Mutating a nanobody against polyhydroxyalkanoic acid synthase

The surface this nanobody covers on polyhydroxyalkanoic acid synthase, from Gammaproteobacteria, is mostly helix, with some strand and loop.

Target sequence: MAKISLTRAHQLGGAEVHRRVDALAQKLVTRFGGHYQWHDAAVRYQRAGGVDAVIECGAENIRIDVTLGPLAGFLRDTIERELNAALDSHLGG

Starting nanobody: QVQLVESGGGVVQTGDSLMLSCTVSGHTSNILSMGWFRQTPRKQREFVAAINVRSGKMIYGNSVKGRFTVSRDNAKNMVYLRMNSLKPEDTAVYFCAVLVLEDEDPEGIDYDIYWGQGTQVTVSS

Here is the predicted structure of the unmutated complex.
């Protein structure tokens, strides 16, 4: 299984981080389908095709961990590039 | 929509070889990868092998490396699984699967997996 781990530093307050990560999660659903739910300070995004992501909102950073099923693993580089672009757009650009 | 039909399953003896075929039909122009999974009575569906349509790169589950080979017909609508040195542990229902890009619009990229109905492989001791 292919995996992607990304981290971005931020200097946002907790409420602002939550809003921006929620906006990112909503954008992922709009662009790529799937569903997400909040669990404490983390979002779990899941989508058909074997994509599962966890977005953790830390005090000073955001961590995204993505696991790709075997068929989707061939798309790892494409998905990582799209995630980097989305992070840049939603966390301070 | 795509439809997948597996064939080639059956009952064989330990050490035998068998080849499974999967015919993929319907709207096949956006298939990104193709592969095989299997399910035994006590476990979740296990990954067996996959091939990237564009690059031809192949990946295999650890339990089948060196024994199984995935391949694709040059006419591009068939995927095969050649199974050598079969063991009783390979007994399972084998499913063909394809990953499809449903929407190529940059605003709405959507990926789906389509599954066949499965073909039984039974390896006797």
């Amino acid at each position: 299984m292919a995996k992607i781990s990304l981290t971005r530093a931020h200097q946002l307050g907790g409420a602002e981080v939550h809003r921006r990560v929620d906006a990112l999660a909503q954008k992922l659903v709009t662009r790529f389908g799937g569903h997400y739910q909040w669990h404490d300070a983390a979002v779990r995004y899941q989508r058909a095709g074997g994509v599962d992501a966890v977005i953790e909102c830390g005090a000073e950073n955001i961590r995204i961990d993505v696991t790709l099923g075997p068929l989707a693993g061939f798309l790892r580089d494409t998905i990582e590039r799209e995630l980097n672009a989305a992070l840049d757009s939603h966390l301070g650009g | 929509q795509v439809q997948l039909v597996e064939s080639g399953g059956g009952v064989v003896q330990t050490g035998d070889s068998l080849m499974l075929s999967c015919t993929v039909s319907g709207h096949t122009s956006n298939i990104l990868s193709m592969g095989w999974f299997r399910q035994t009575p006590r476990k979740q569906r296990e990954f067996v092998a996959a091939i990237n349509v564009r690059s031809g790169k192949m990946i295999y589950g650890n339990s089948v490396k060196g024994r199984f080979t995935v391949s694709r017909d040059n006419a591009k609508n068939m995927v095969y699984l050649r199974m050598n040195s079969l063991k009783p542990e390979d007994t399972a229902v084998y499913f063909c699967a394809v990953l499809v890009l449903e929407d190529e619009d940059p605003e709405g990229i959507d990926y789906d997996i389509y599954w066949g109905q499965g073909t039984q492989v039974t390896v006797s001791s």

All structures and outcomes here are computed, and none has been tested by experiment. Numbering is sequential along each chain. Each variant is made from the parent, the best design so far, and mutations carry forward only where stated.

1. Problem: Pro106, in CDR3, has no steady target contact. What is the verdict on Pro106Asp? Solution: Predicted neutral. Aspartate makes no lasting contact either, which probably explains the tolerance.

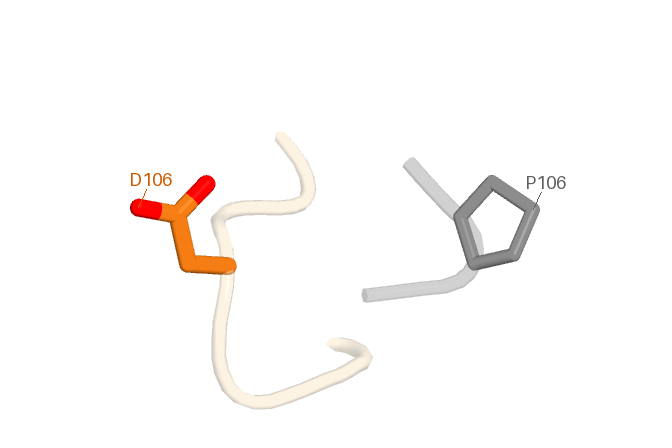
Pro106Asp, with the old side chain in gray and the new in orange; target residues, blue when drawn, are out of range. Dashes in these pictures mark polar contacts in a single prediction; the discussion ignores those that don't recur across predictions.

2. Problem: Asp110 in CDR3 grazes target Phe32 and Arg47. Which way does Asp110Asn shift affinity? Solution: Neither way; predicted affinity holds. Asparagine only brushes target Arg31 and Phe32, so the charge seems dispensable.

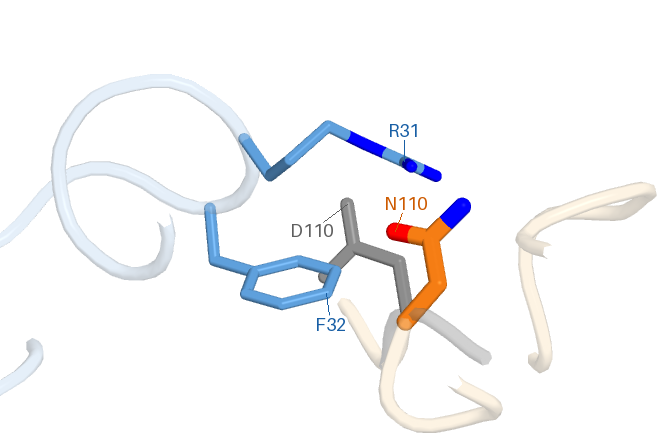
Asp110Asn beside target Arg31 and Phe32.

3. Problem: Ile109 in CDR3 shares a backbone hydrogen bond with target Arg31. Does Ile109Leu bind less well than the parent? Solution: No, about as well in the prediction. Leucine rests against target Phe32, Ile79 and Glu82, and its backbone bonds to Arg47 instead. One bulky hydrophobe apparently substitutes for another.

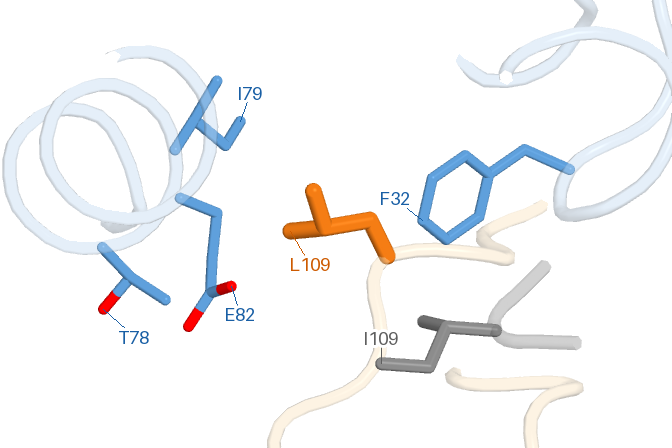
Ile109Leu with target Phe32, Thr78, Ile79 and Glu82.

4. Problem: Asn52 in CDR2 lies against target Phe74. Verdict on Asn52Arg? Solution: Neutral, as modelled. Arginine keeps that contact. Binder Leu32 and Leu99 reach the ring while Ser33, Ala50 and Lys57 lose it, perhaps an even trade.

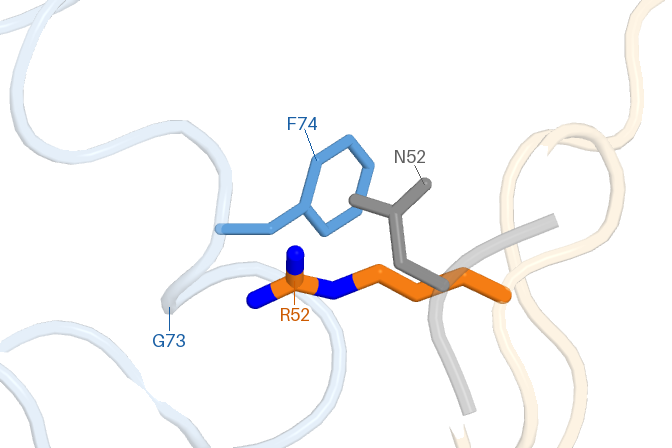
Asn52Arg near target Gly73 and Phe74.

5. Problem: Binder Leu32, in CDR1, touches target Leu75. Which way does Leu32Phe move affinity? Solution: Sharply upward in the prediction, and this variant becomes the parent. Phenylalanine spans target Phe74 and Leu75. Binder Leu99 and Leu101 also reach Leu75, and binder Ile109 meets target Ile79. In this setting, the larger ring plausibly draws the hydrophobic surfaces together.

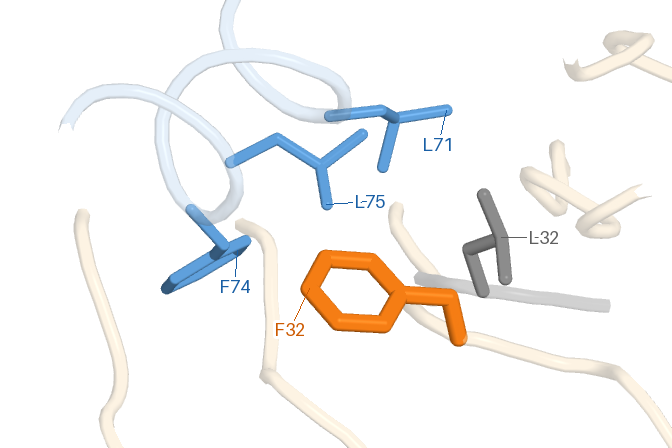
Leu32Phe with target Leu71, Phe74 and Leu75.

6. Problem: Leu99 in CDR3 sits against target Leu71, Ala72 and Leu75. Does Leu99Arg bind less well than the parent? Solution: Yes, predicted binding is far weaker. The binder cannot be placed reliably, so its new contacts are unknown. Burying a charge among these nonpolar residues is probably costly.

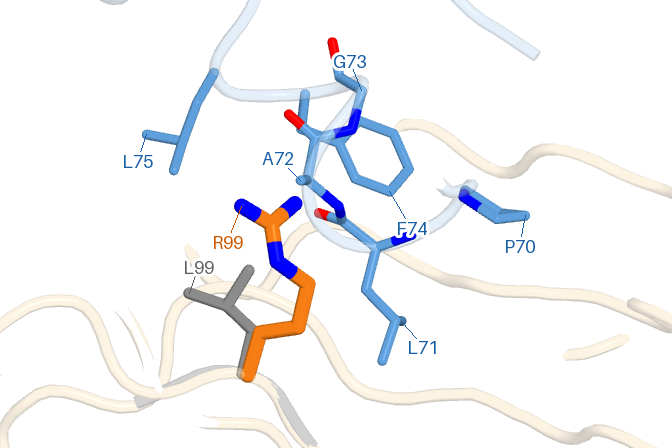
Leu99Arg overlaid on the parent's pose, with target Pro70 through Leu75.

7. Problem: In CDR3, Asp110 touches target Phe32, while Tyr111 contacts target Arg47 and Leu75 and makes a backbone hydrogen bond to Arg47. Verdict on Asp110Asn with Tyr111Phe? Solution: Predicted beneficial, and both carry forward. Asn110 adds a hydrogen bond to target Arg47. Phe111 keeps tyrosine's contacts and adds target Gly49 and Ala72. Shedding the hydroxyl may suit that nonpolar spot, and Asp110Asn alone is neutral in an earlier parent, but neither mutation is isolated here.

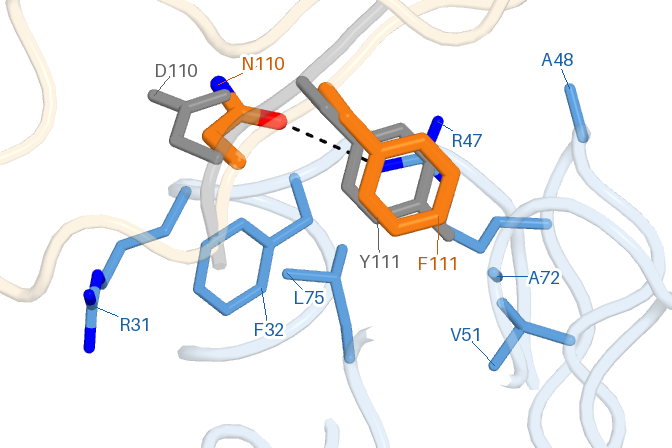
Asp110Asn and Tyr111Phe with target Arg31, Phe32, Arg47, Ala72 and Leu75.

8. Problem: Ser55 in CDR2 makes no lasting target contact. In which direction does Ser55Asp shift affinity? Solution: Neither; affinity is expected to stay level. Aspartate also stays off the target, apparently leaving its charge without a partner there.

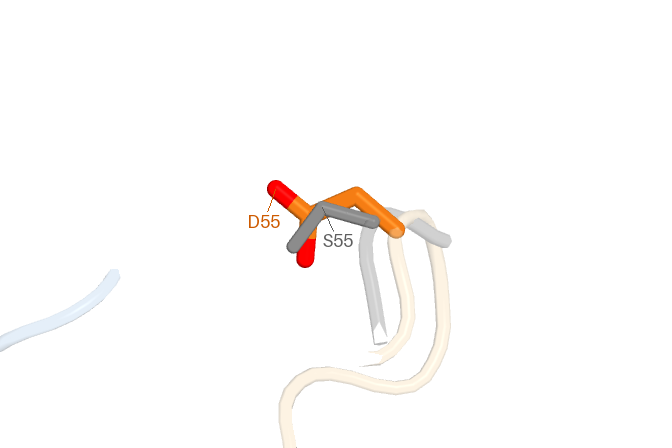
Ser55Asp, with no target residue close enough to draw.

9. Problem: Glu107 in CDR3 forms a salt bridge with target Arg31 and lies against target Glu82. Does Glu107Thr bind less well than the parent? Solution: No, it is predicted to bind better, and becomes the parent. Threonine still touches Glu82. Relieving the repulsion between two carboxylates seems to outweigh losing the salt bridge.

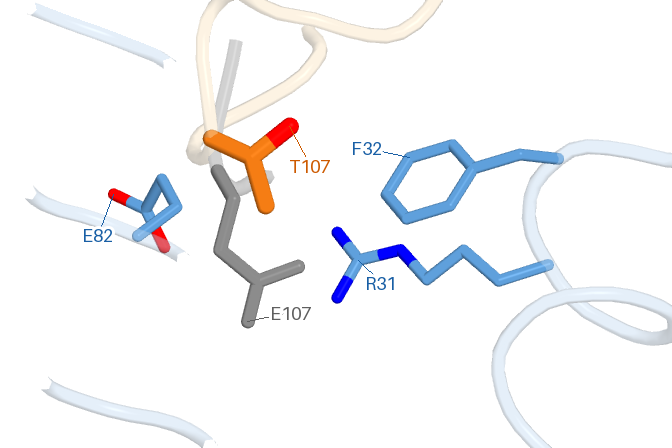
Glu107Thr beside target Arg31, Phe32 and Glu82.

10. Problem: Ile59 in CDR2 rests on target Pro70 and Phe74. Verdict on Ile59Phe? Solution: Detrimental, as computed. Phenylalanine keeps Phe74 but loses Pro70, suggesting that a compact, branched side chain fits the pair better than a flat ring.

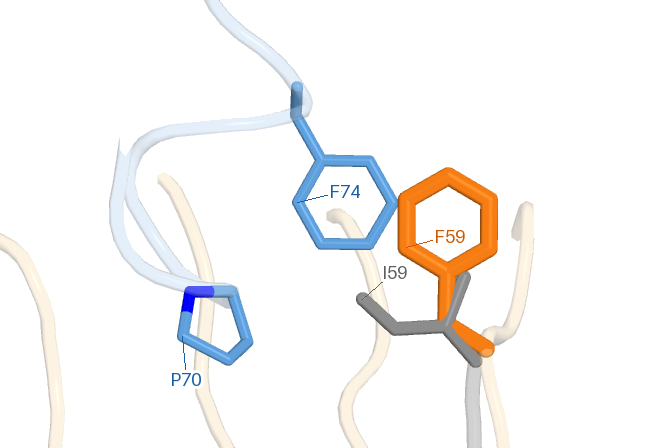
Ile59Phe with target Pro70 and Phe74.

11. Problem: Glu102 in CDR3 has no consistent partner on the target. Which way does Glu102Leu shift affinity? Solution: Neither way, by prediction. Leucine finds no partner either, which may explain why. A new hydrogen bond from binder Thr107 to target Arg31 brings no evident gain.

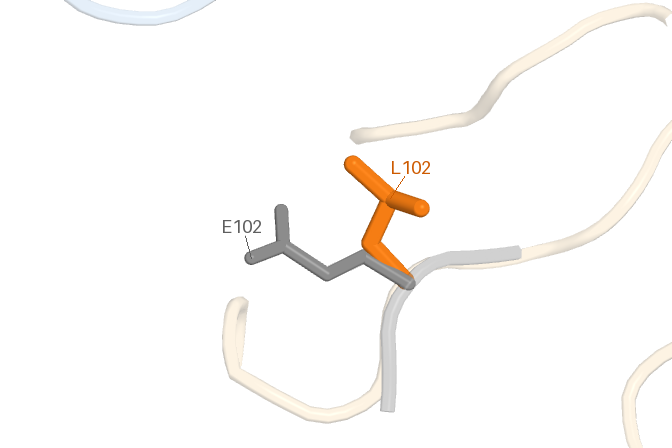
Glu102Leu, with no target residue in drawing range.

12. Problem: Binder Phe32 contacts target Phe74 and Leu75. Does the reversion Phe32Leu bind less well than the parent? Solution: No, modelled binding is about the same. Leucine touches only Leu75, which binder Leu99 now loses. The contacts do not explain why a large gain reverses so cheaply; perhaps the intervening CDR3 mutations compensate. The parent keeps phenylalanine.

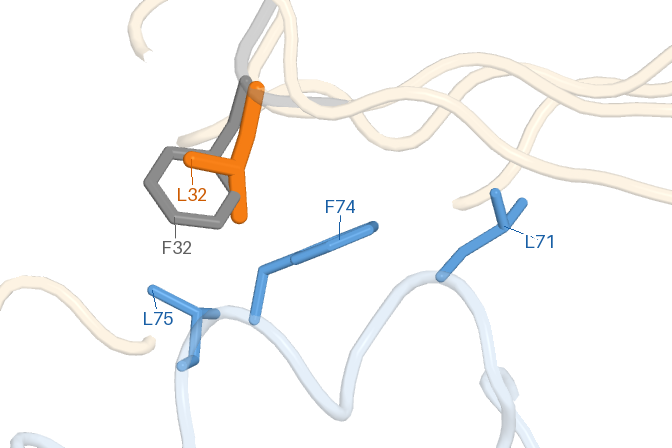
Phe32Leu with target Leu71, Phe74 and Leu75.

13. Problem: Ser33 in CDR1 touches target Leu71 and Phe74 and hydrogen bonds to the Leu71 backbone. Binder Ile109 nestles against target Phe32, Thr78, Ile79 and Glu82. Verdict on Ser33Val with Ile109Ala? Solution: Predicted neutral. Valine retains only Phe74 and alanine only Glu82, while binder Phe111 gains target Val51. The contacts leave it unclear why these losses are tolerated.

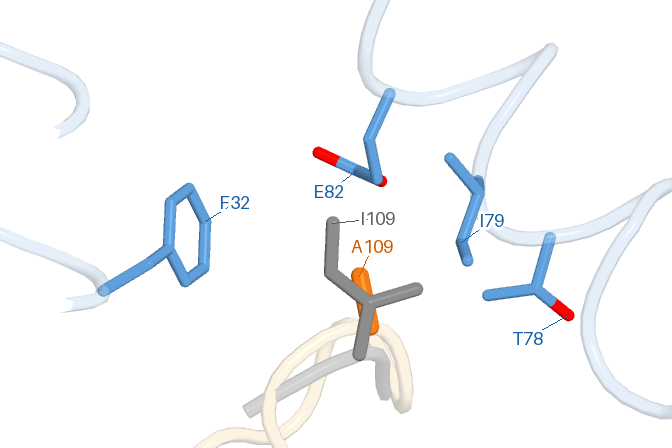
Ile109Ala with target Phe32, Thr78, Ile79 and Glu82.

14. Problem: Binder Asn52 touches target Phe74, and binder Ile109 has the partners just described. Which way does Asn52Arg with Ile109Ala move affinity? Solution: Steeply downward, as predicted. Arginine keeps Phe74, and alanine keeps only target Glu82. Binder Phe111 loses target Gly49, and binder Ile113 loses target Leu71. Each mutation appears in a neutral variant, so neither takes sole blame; together they may loosen CDR3.

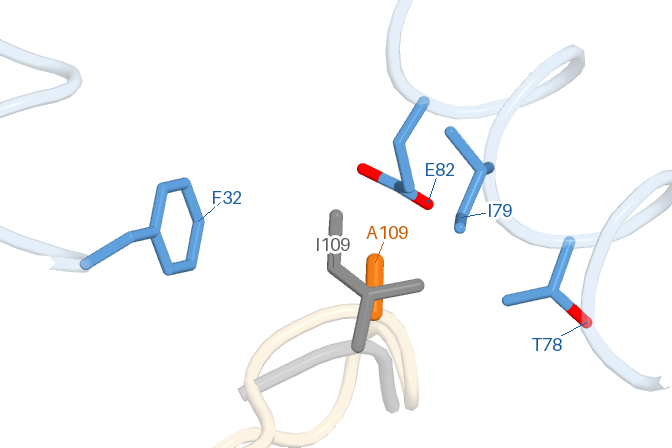
Ile109Ala in this variant, beside target Phe32, Thr78, Ile79 and Glu82.

15. Problem: Binder Ser33 bonds to the backbone of target Leu71 and touches target Phe74. Does Ser33Ala bind less well than the parent? Solution: No, it is expected to bind about as well. Alanine keeps just Phe74, so the hydrogen bond seems to contribute little.

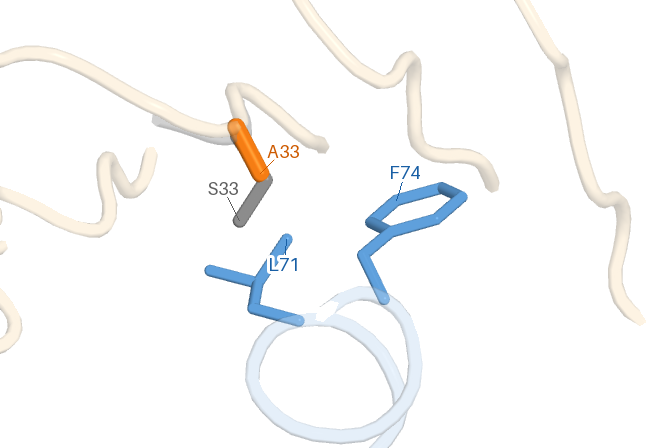
Ser33Ala near target Leu71 and Phe74.

16. Problem: Binder Ile109 lies against target Phe32, Thr78, Ile79 and Glu82. Verdict on Ile109Gln? Solution: Strongly detrimental in the prediction. That packing gives way to backbone hydrogen bonds to target Arg31 and Glu82, and binder Thr107 and Phe111 also lose contacts. A polar amide probably suits this largely nonpolar patch poorly.

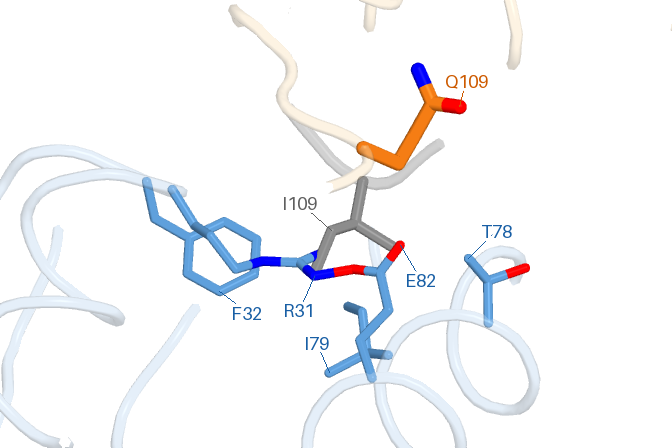
Ile109Gln with target Arg31, Phe32, Thr78, Ile79 and Glu82.

17. Problem: Binder Leu99 touches target Leu71, Ala72 and Leu75, and binder Phe111 touches target Arg47, Gly49, Ala72 and Leu75. Which way does Leu99Asp with Phe111Tyr shift affinity? Solution: Downward; computed affinity drops greatly, and no trustworthy arrangement emerges. The effects are not separated, but aspartate is the likelier cause, since arginine at 99 also fares badly and earlier parents accommodate tyrosine at 111.

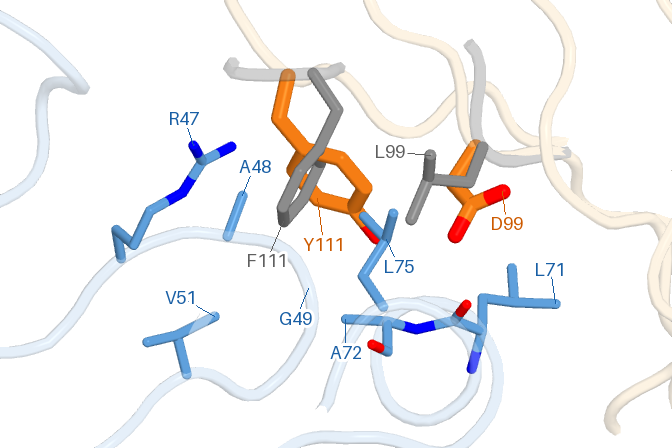
Leu99Asp and Phe111Tyr overlaid on the parent's pose, with target Arg47, Gly49, Leu71, Ala72 and Leu75.

18. Problem: Ile31 in CDR1 has no stable target contact. Does Ile31Val bind less well than the parent? Solution: No, about as well, as modelled. Valine also stays clear, so the missing carbon presumably matters little.

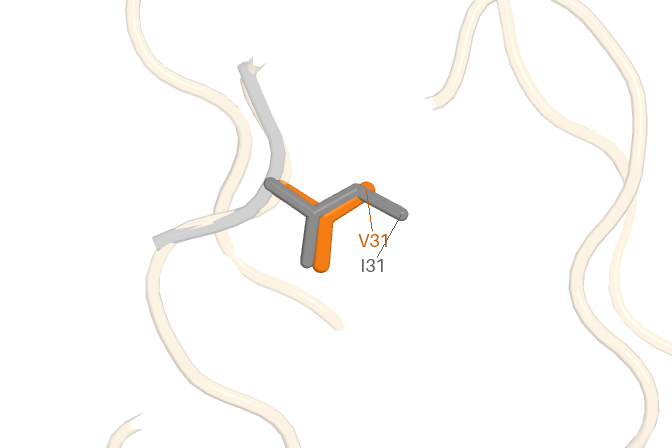
Ile31Val, with no target residue near enough to show.

The best design carries Leu32Phe, Glu107Thr, Asp110Asn and Tyr111Phe. It is predicted to bind far better than the starting nanobody, with a confidently modelled interface.

Final sequence: QVQLVESGGGVVQTGDSLMLSCTVSGHTSNIFSMGWFRQTPRKQREFVAAINVRSGKMIYGNSVKGRFTVSRDNAKNMVYLRMNSLKPEDTAVYFCAVLVLEDEDPTGINFDIYWGQGTQVTVSS

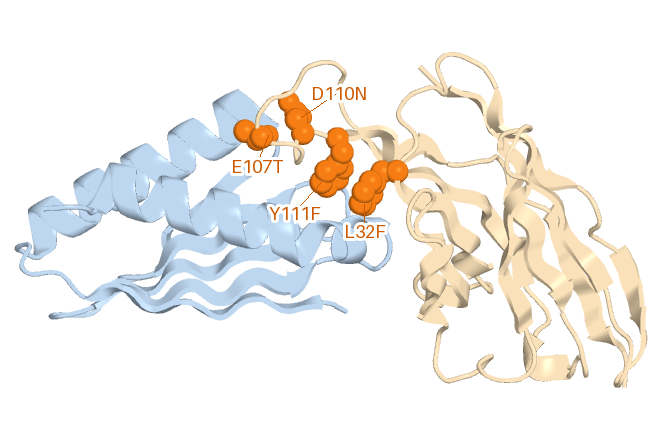
The final complex, with the target pale blue, the binder pale orange and the mutated side chains as orange spheres.

What does this target want from a binder? The predictions favor hydrophobic cover over target Pro70 through Leu75: leucine at binder position 99, isoleucine rather than phenylalanine at 59, and phenylalanine at 32, although leucine serves there once CDR3 has changed. Binder Asn110 and Phe111 are favored as a pair near target Arg47. Binder position 109 suits a bulky aliphatic side chain against target Phe32 and Ile79, and 107 suits uncharged threonine beside target Glu82.

The predictions argue against charge at binder position 99, glutamate at 107 and glutamine at 109, where alanine is also risky. The mutations tried away from the interface, at binder positions 31, 55, 102 and 106, make little computed difference.